The target was the molybdopterin synthase sulfur carrier subunit from Thermoproteaceae: MPRVKLAGVLVALAGGRDEVVLEGATVKEILSALSSISPKLYKRVVGEDGRPRADIYIAVNDVDIRLLSGLNTPVKKDDVVLLLAYIHPG

The starting nanobody, numbered sequentially along its chain, was: QLQLVESGGGLVQAGGSMRLSCAASGFTLIQSMGWHRQAPGKQRELVAKILLGEPTYDDSVKGRFTISRDNTKNTVYLQMNSLKVEDTAVYYCAATVLEYGDLNAYWGQGTQVTVSS

A model of the two together, with the target as the first chain:
Amino acid sequence: MPRVKLAGVLVALAGGRDEVVLEGATVKEILSALSSISPKLYKRVVGEDGRPRADIYIAVNDVDIRLLSGLNTPVKKDDVVLLLAYIHPG
Amino acid sequence: QLQLVESGGGLVQAGGSMRLSCAASGFTLIQSMGWHRQAPGKQRELVAKILLGEPTYDDSVKGRFTISRDNTKNTVYLQMNSLKVEDTAVYYCAATVLEYGDLNAYWGQGTQVTVSS
């Protein structure tokens, strides 16, 4: 199963874990699986409309999915998915 | 006008060095900047990126390439040392930025790097 790395405030929402393993063949499926880790984590990443919140950076193997196929980006078992809640510098 | 402007590409002999620059004009909140490359007949691949001050490198360039960013100019640089023929590619700047509450990603136009033996 692919490794999902968490960064920023998402680590606290995962009980302090910065990496979890989730099942999914696309980014969309990986995001849906976040609820099995924590409902709060899921709600911070996925909005009420079922889409990722606008301030969540999502990458597969260090490439922003916005440069790939978005939520339909394929995820293989050895891939690494990064989720980062944007932190406004200040 | 929002755009990424690359410069610094060209022809270099193997073993040589080259420095690429990419300026992100018109952007205010840049979360990530980096470089990808596409060799003939290959898919575009990540070379290096900086995400919130933390660099990441492809294994093929570790120890030879250095990425750096000047946050005051929203400019990213790629210092390429010990160049090999297999580093020949079009190098693309890429950035992820926060615009009006939404994250968006952009590609530059690309700059050719040719390493001759």

All structures were computed, and every gain, loss or lack of change in binding was a prediction rather than a measurement.

## Design 1: L29D

L29D, in CDR1, reduced predicted binding relative to the starting nanobody, which remained the template (the best design so far, on which the next was built). L29 had only grazed target Y86 and H88, and the mutant could not be placed reliably on the target. Such marginal contacts did not explain the loss.

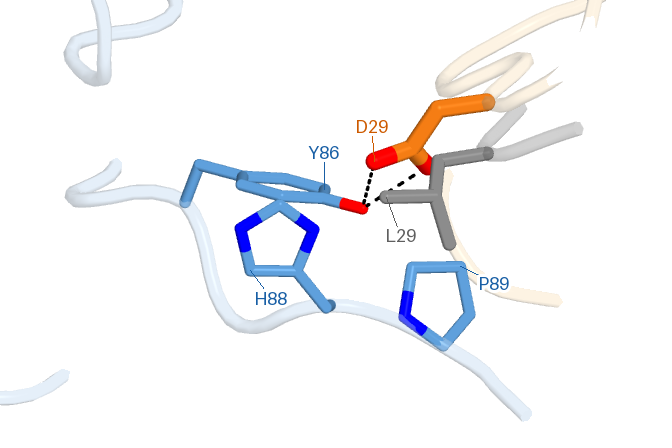
L29D is shown beside target Y86, H88 and P89, with the old side chain gray, the new one orange and target residues blue. Only one of the repeated predictions is pictured each time, with dashes for its possible hydrogen bonds; the text goes by what most predictions agree on, which may be fewer bonds.

## Design 2: L51Q

With L51Q in CDR2, predicted binding was reduced. The leucine had rested against Y57 and L84, both on target strands, whereas the glutamine variant had no dependable binding mode. A polar amide was probably a poor match for this aromatic and aliphatic surface.

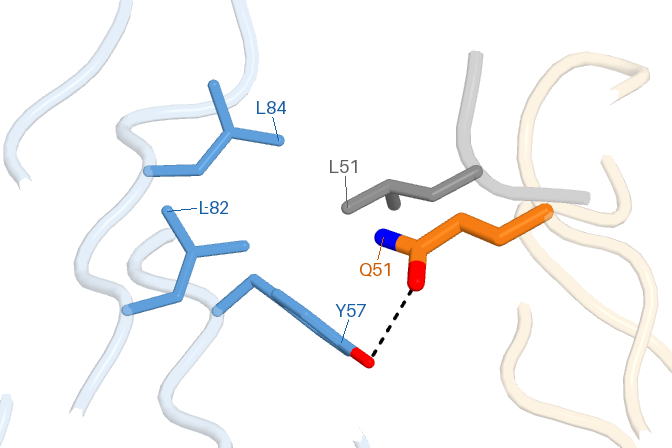
L51Q is shown with target Y57, L82 and L84.

## Design 3: T96R

The CDR3 mutation T96R reduced predicted binding. T96 had packed against target Y57 and D64 and hydrogen-bonded to D64. Arginine might seem a natural partner for that aspartate, but no convincing complex emerged, perhaps because the long side chain did not fit where a compact threonine had sat.

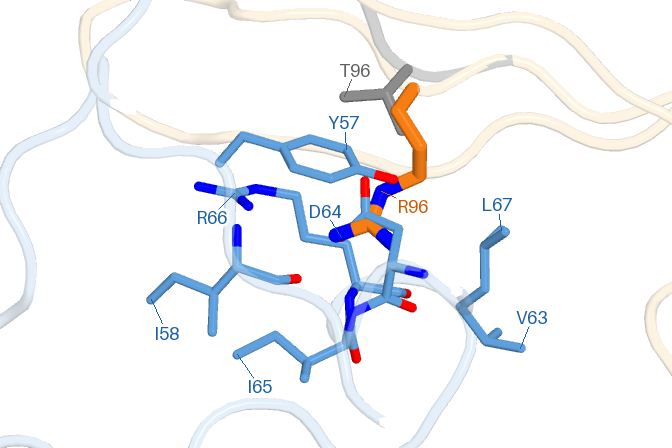
T96R is laid onto the template's pose, near target Y57, D64, R66 and L67.

## Design 4: A94M

A94M, at the base of CDR3, reduced predicted binding. The alanine had made only glancing contact with L67 on a target helix. Methionine could in principle have reached further, but the mutant's placement was uncertain, and the extra bulk may have crowded the interface or the nanobody itself.

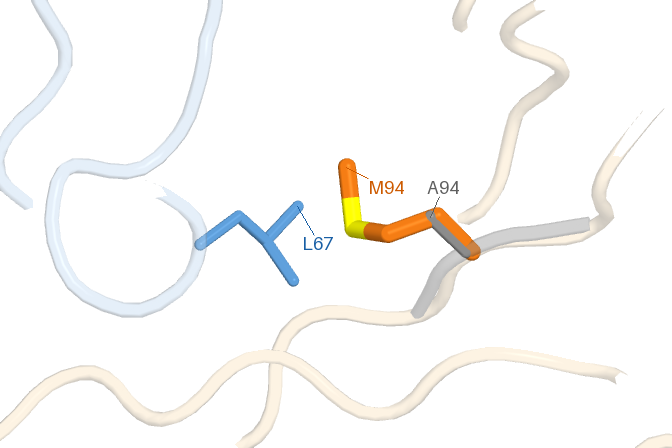
A94M is superimposed on the template's pose beside target L67.

## Design 5: D102S

Predicted binding improved with D102S in CDR3, and this design became the template. D102 had packed against A54 in a target loop, while serine hardly reached it. Since no contact was gained, the benefit may have come from removing a carboxylate that had no charged partner there and lay near target D55.

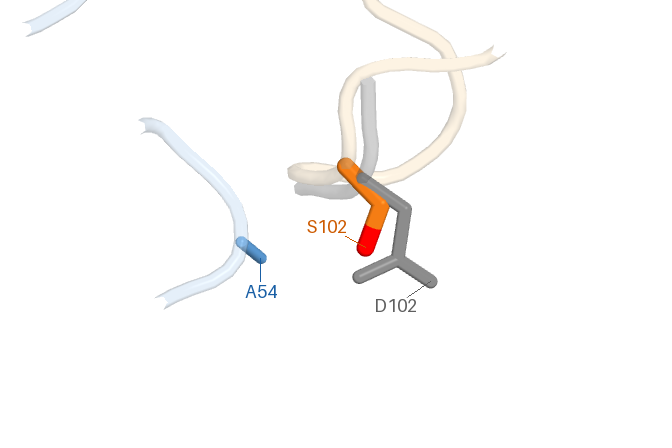
D102S is shown next to target A54.

## Design 6: L103Y

L103Y reduced predicted binding against the new template. In CDR3, L103 had nestled among target D55, I56, Y57 and R66, with backbone hydrogen bonds to A54 and R66. The tyrosine variant gave no trustworthy pose, suggesting that a large, rigid ring did not suit this closely surrounded site.

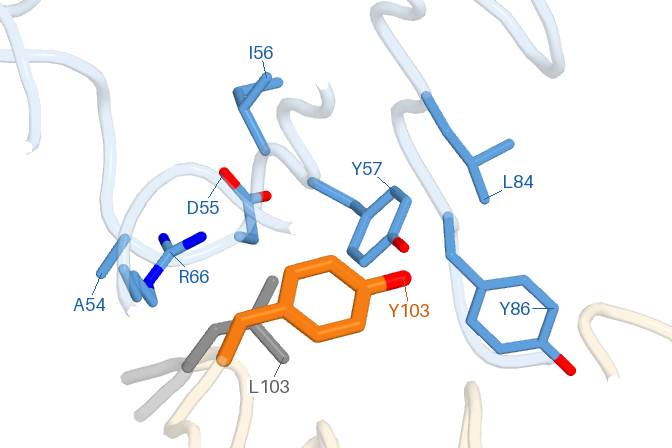
L103Y is shown among target A54, D55, I56, Y57 and R66.

## Design 7: L52V/T56Q

Together, the CDR2 mutations L52V/T56Q greatly reduced predicted binding. L52 had leaned on target L84 and T56 on target D62, and the double mutant could not be positioned with confidence. Valine may have been too short or glutamine too long, but their effects could not be separated.

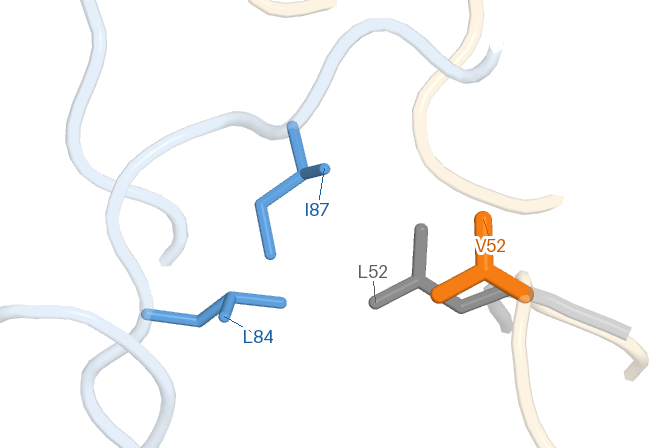
L52V is laid onto the template's pose, with target L84 and I87.

## Design 8: L29N

Predicted binding was sharply reduced by L29N. In this template, L29 lay against target H88, while the asparagine variant had no well-defined binding mode. Losing nonpolar contact with the histidine ring may have contributed, though that hardly accounted for the size of the drop.

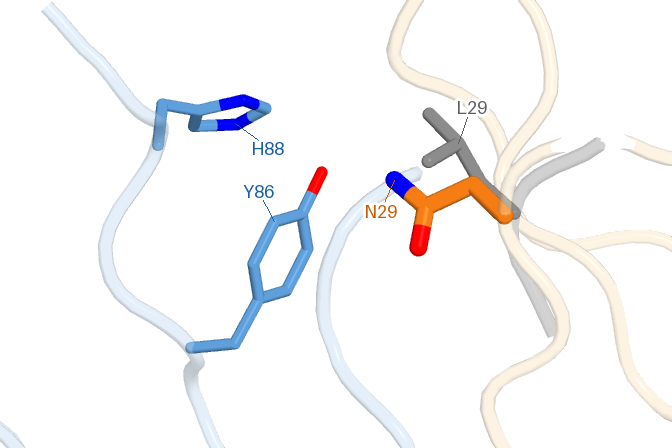
L29N is shown with target Y86 and H88.

## Design 9: L29D

L29D, now on the template carrying D102S, reduced predicted binding. The leucine's packing against target H88 gave way to contact between the aspartate and target P89. In this setting the carboxylate found no hydrogen bond to the target, so there was probably little to repay the lost packing.

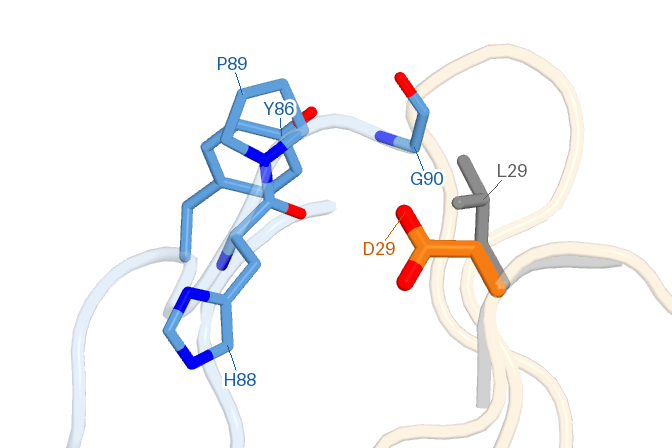
L29D is shown alongside target Y86, H88, P89 and G90.

## Design 10: L103V

L103V caused a large reduction in predicted binding. Leucine had contacted the target from A54 through Y57 as well as at R66, and with valine the complex was no longer reliably modelled. Valine is also hydrophobic, but it is shorter and branches closer to the backbone. Taken with L103Y, this suggested that the site was selective for shape.

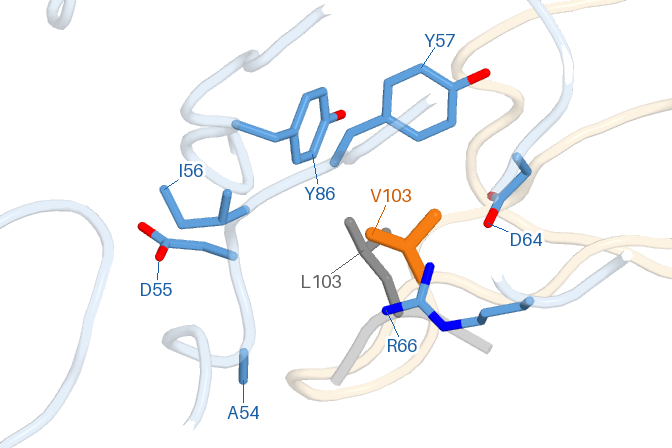
L103V is shown with nearby target residues, including A54, Y57, R66 and Y86.

## Design 11: T56H

With T56H, predicted binding was greatly reduced. Threonine had sat against D62 in a target loop, and the histidine variant's position on the target was unclear. The imidazole ring may have been too bulky to lie beside that loop in the same way.

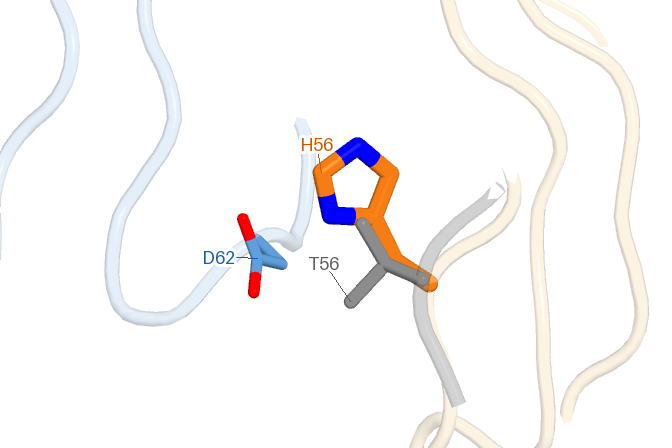
T56H is shown beside target D62.

## Design 12: Q31L

Q31L, in CDR1, improved predicted binding and joined D102S in the template. Leucine packed against the same target residues as glutamine had, Y57 and Y86, and the binder's L29 gained packing against Y86. A nonpolar side chain of similar size probably suited the two tyrosine rings better than an amide that made no hydrogen bond to them.

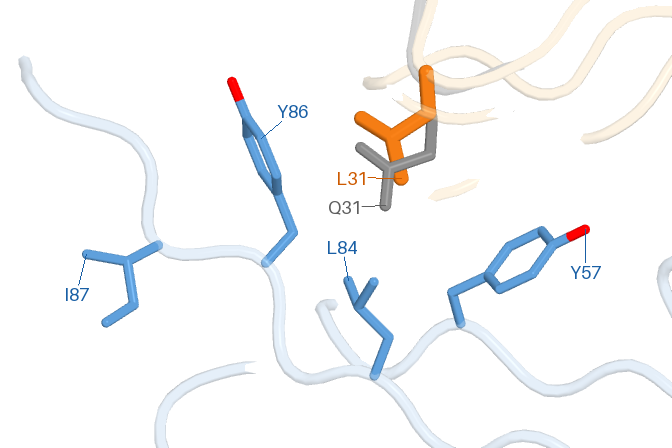
Q31L is shown with target Y57, L84, Y86 and I87.

## Design 13: L29D

On the Q31L/D102S template, L29D improved predicted binding and was carried forward. Where leucine had simply packed against target Y86, aspartate both packed against and hydrogen-bonded to Y86 and H88.

The same mutation had reduced predicted binding in designs 1 and 9, and the only difference from design 9 was Q31L. L31 plausibly settled CDR1 so that the carboxylate could reach both partners. Hydrogen bonds depend on distance and angle, so a small shift can change the value of a polar residue.

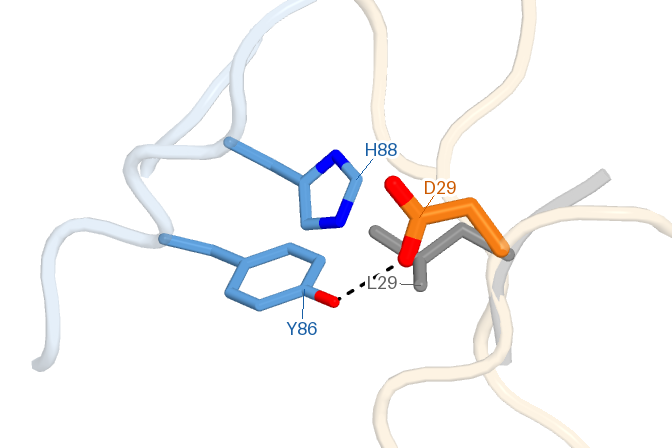
L29D is shown next to target Y86 and H88.

## Design 14: L51D

L51D strongly reduced predicted binding. Leucine had covered target Y57, but aspartate kept no consistent contact with the target. The binder's D29 also lost its packing against target Y86, and L52 came away from target L84 and Y86, although A94 gained contact with target L67. As with L51Q, a polar group seemed unwelcome on this patch, and here the disturbance reached CDR1.

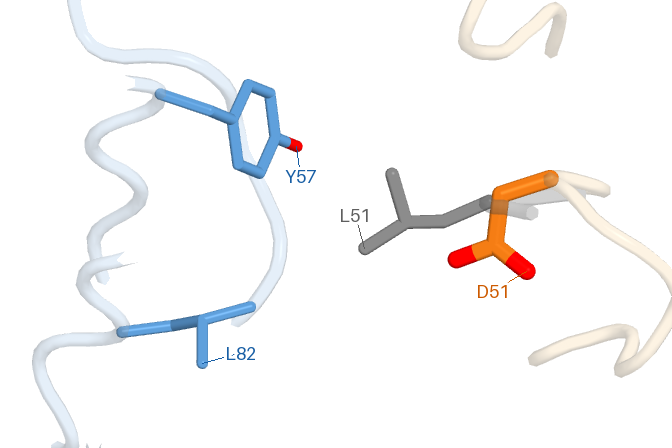
L51D is shown with target Y57 and L82.

## Design 15: T96Y

Predicted binding was much reduced with T96Y. Threonine had combined packing against target Y57 with a hydrogen bond to target D64, and no credible pose was found for its replacement. Tyrosine also carries a hydroxyl, but much further from the backbone. Like arginine, it was probably too large for the site.

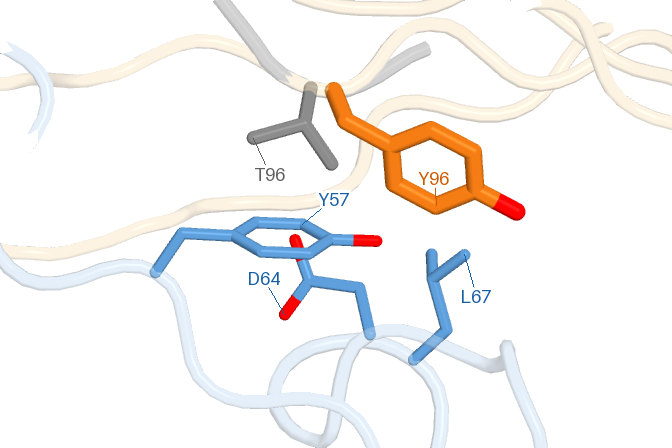
T96Y is overlaid on the template's pose near target Y57, D64 and L67.

## Design 16: T56Y/L103M

The pair T56Y/L103M reduced predicted binding. Y56 only brushed target D62, against which threonine had packed. M103 kept most of leucine's contacts but lost the backbone hydrogen bond to target A54 and the packing against target Y86. Elsewhere, the binder's L31 lost contact with target Y57, and its K49 lost a salt bridge to target D62. Either mutation, or both, could have been responsible.

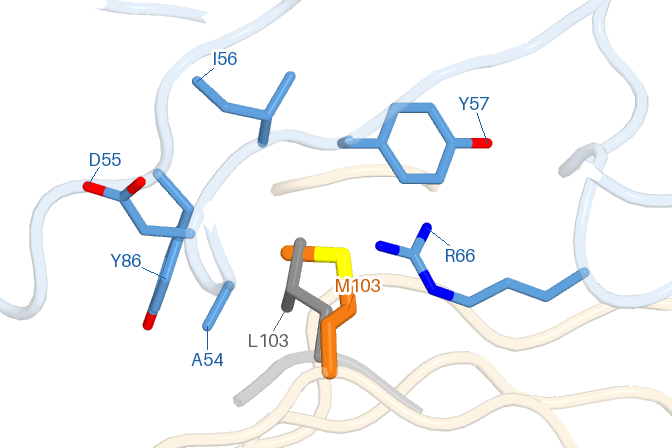
L103M is shown among target A54, D55, I56, Y57, R66 and Y86.

## Design 17: T56H

T56H, repeated on the L29D/Q31L/D102S template, reduced predicted binding. Histidine gave up threonine's contact with target D62 without forming a stable alternative, and the binder's framework residue L46 lost its packing against target V63. Histidine had now fared poorly on two templates, consistent with a preference for a small side chain here.

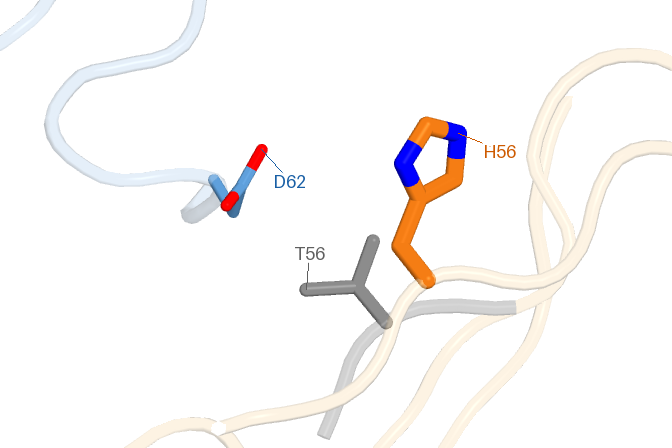
T56H is shown near target D62.

## Design 18: L51F/S102R

L51F/S102R left predicted binding essentially unchanged, so the template was retained. F51 kept leucine's contact with target Y57 and also reached L82, while R102 packed against target A54, which serine had only skimmed. The binder's A94 gained contact with target L67.

Against that, the binder's L46 left target V63, and K49 lost both its hydrogen bond to target Y57 and its salt bridge to D62. Gains and losses may have cancelled, though neither mutation was tested alone.

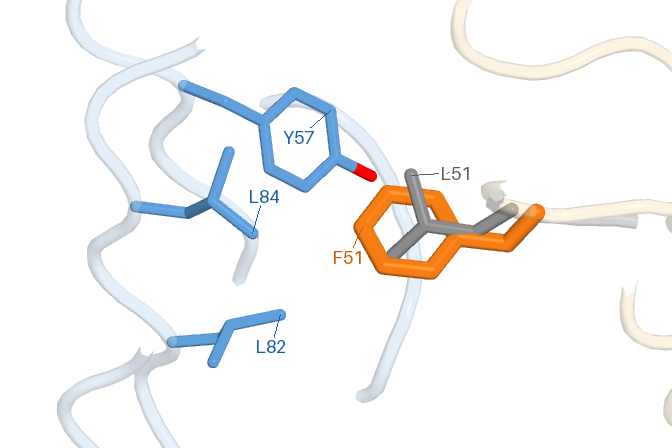
L51F is shown with target Y57, L82 and L84.

## Design 19: L98S/N104Q

The CDR3 pair L98S/N104Q improved predicted binding, and both mutations were kept. L98 had packed against target Y86 and H88, whereas serine retained only Y86. Position 104 made scant contact with target R66 as either asparagine or glutamine. The contacts did not explain the gain, and neither mutation could be credited separately.

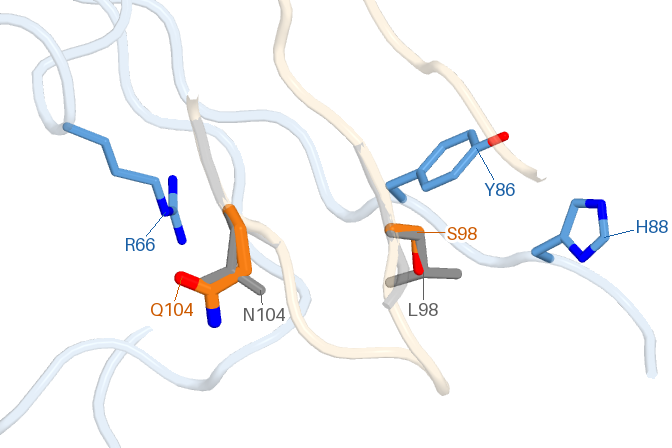
L98S/N104Q is shown with target R66, Y86 and H88.

## The final design and what the predictions favored

The best design overall was design 19, carrying L29D/Q31L/L98S/D102S/N104Q. Its predicted binding was greatly improved over the start, and its interface was modelled with confidence.

Its sequence was: QLQLVESGGGLVQAGGSMRLSCAASGFTDILSMGWHRQAPGKQRELVAKILLGEPTYDDSVKGRFTISRDNTKNTVYLQMNSLKVEDTAVYYCAATVSEYGSLQAYWGQGTQVTVSS

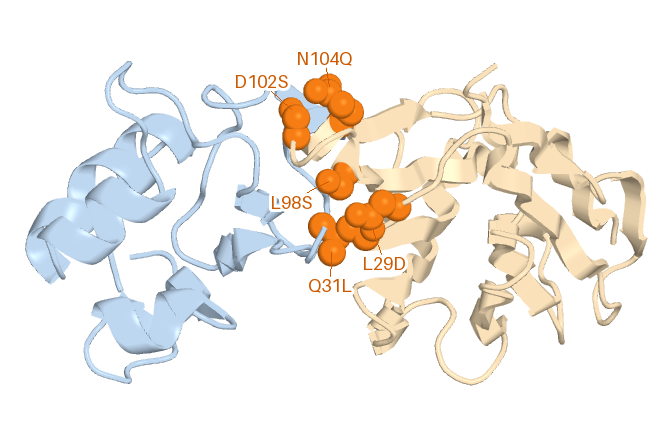
The whole final complex is shown with the target pale blue, the binder pale orange and the side chains that differ from the start as orange spheres.

The predictions favored nonpolar side chains over the target's Y57, L84 and Y86, supplied by the binder's L31, L51, L52 and L103. Leucine did better than glutamine at 31 and 51, and better than tyrosine or valine at 103, where backbone hydrogen bonds also tied CDR3 to the target. The binder's H36, L46, A105 and W107, none of which was varied, covered target D62, V63, R66 and L67.

Polar residues appeared to suit sites where they fitted and had partners. Compact threonines were preferred at binder positions 56 and 96, beside target D62 and D64, while the unmutated K49 linked target Y57 and D62. Aspartate at binder position 29 was favored only with L31 present, when it hydrogen-bonded to target Y86 and H88. In CDR3, serine was preferred to aspartate at 102, and S98 and Q104 were favored as a pair.

The predictions argued against polar or acidic residues at binder position 51, against added bulk at 56, 94 and 96, and against departing from leucine's shape at 103.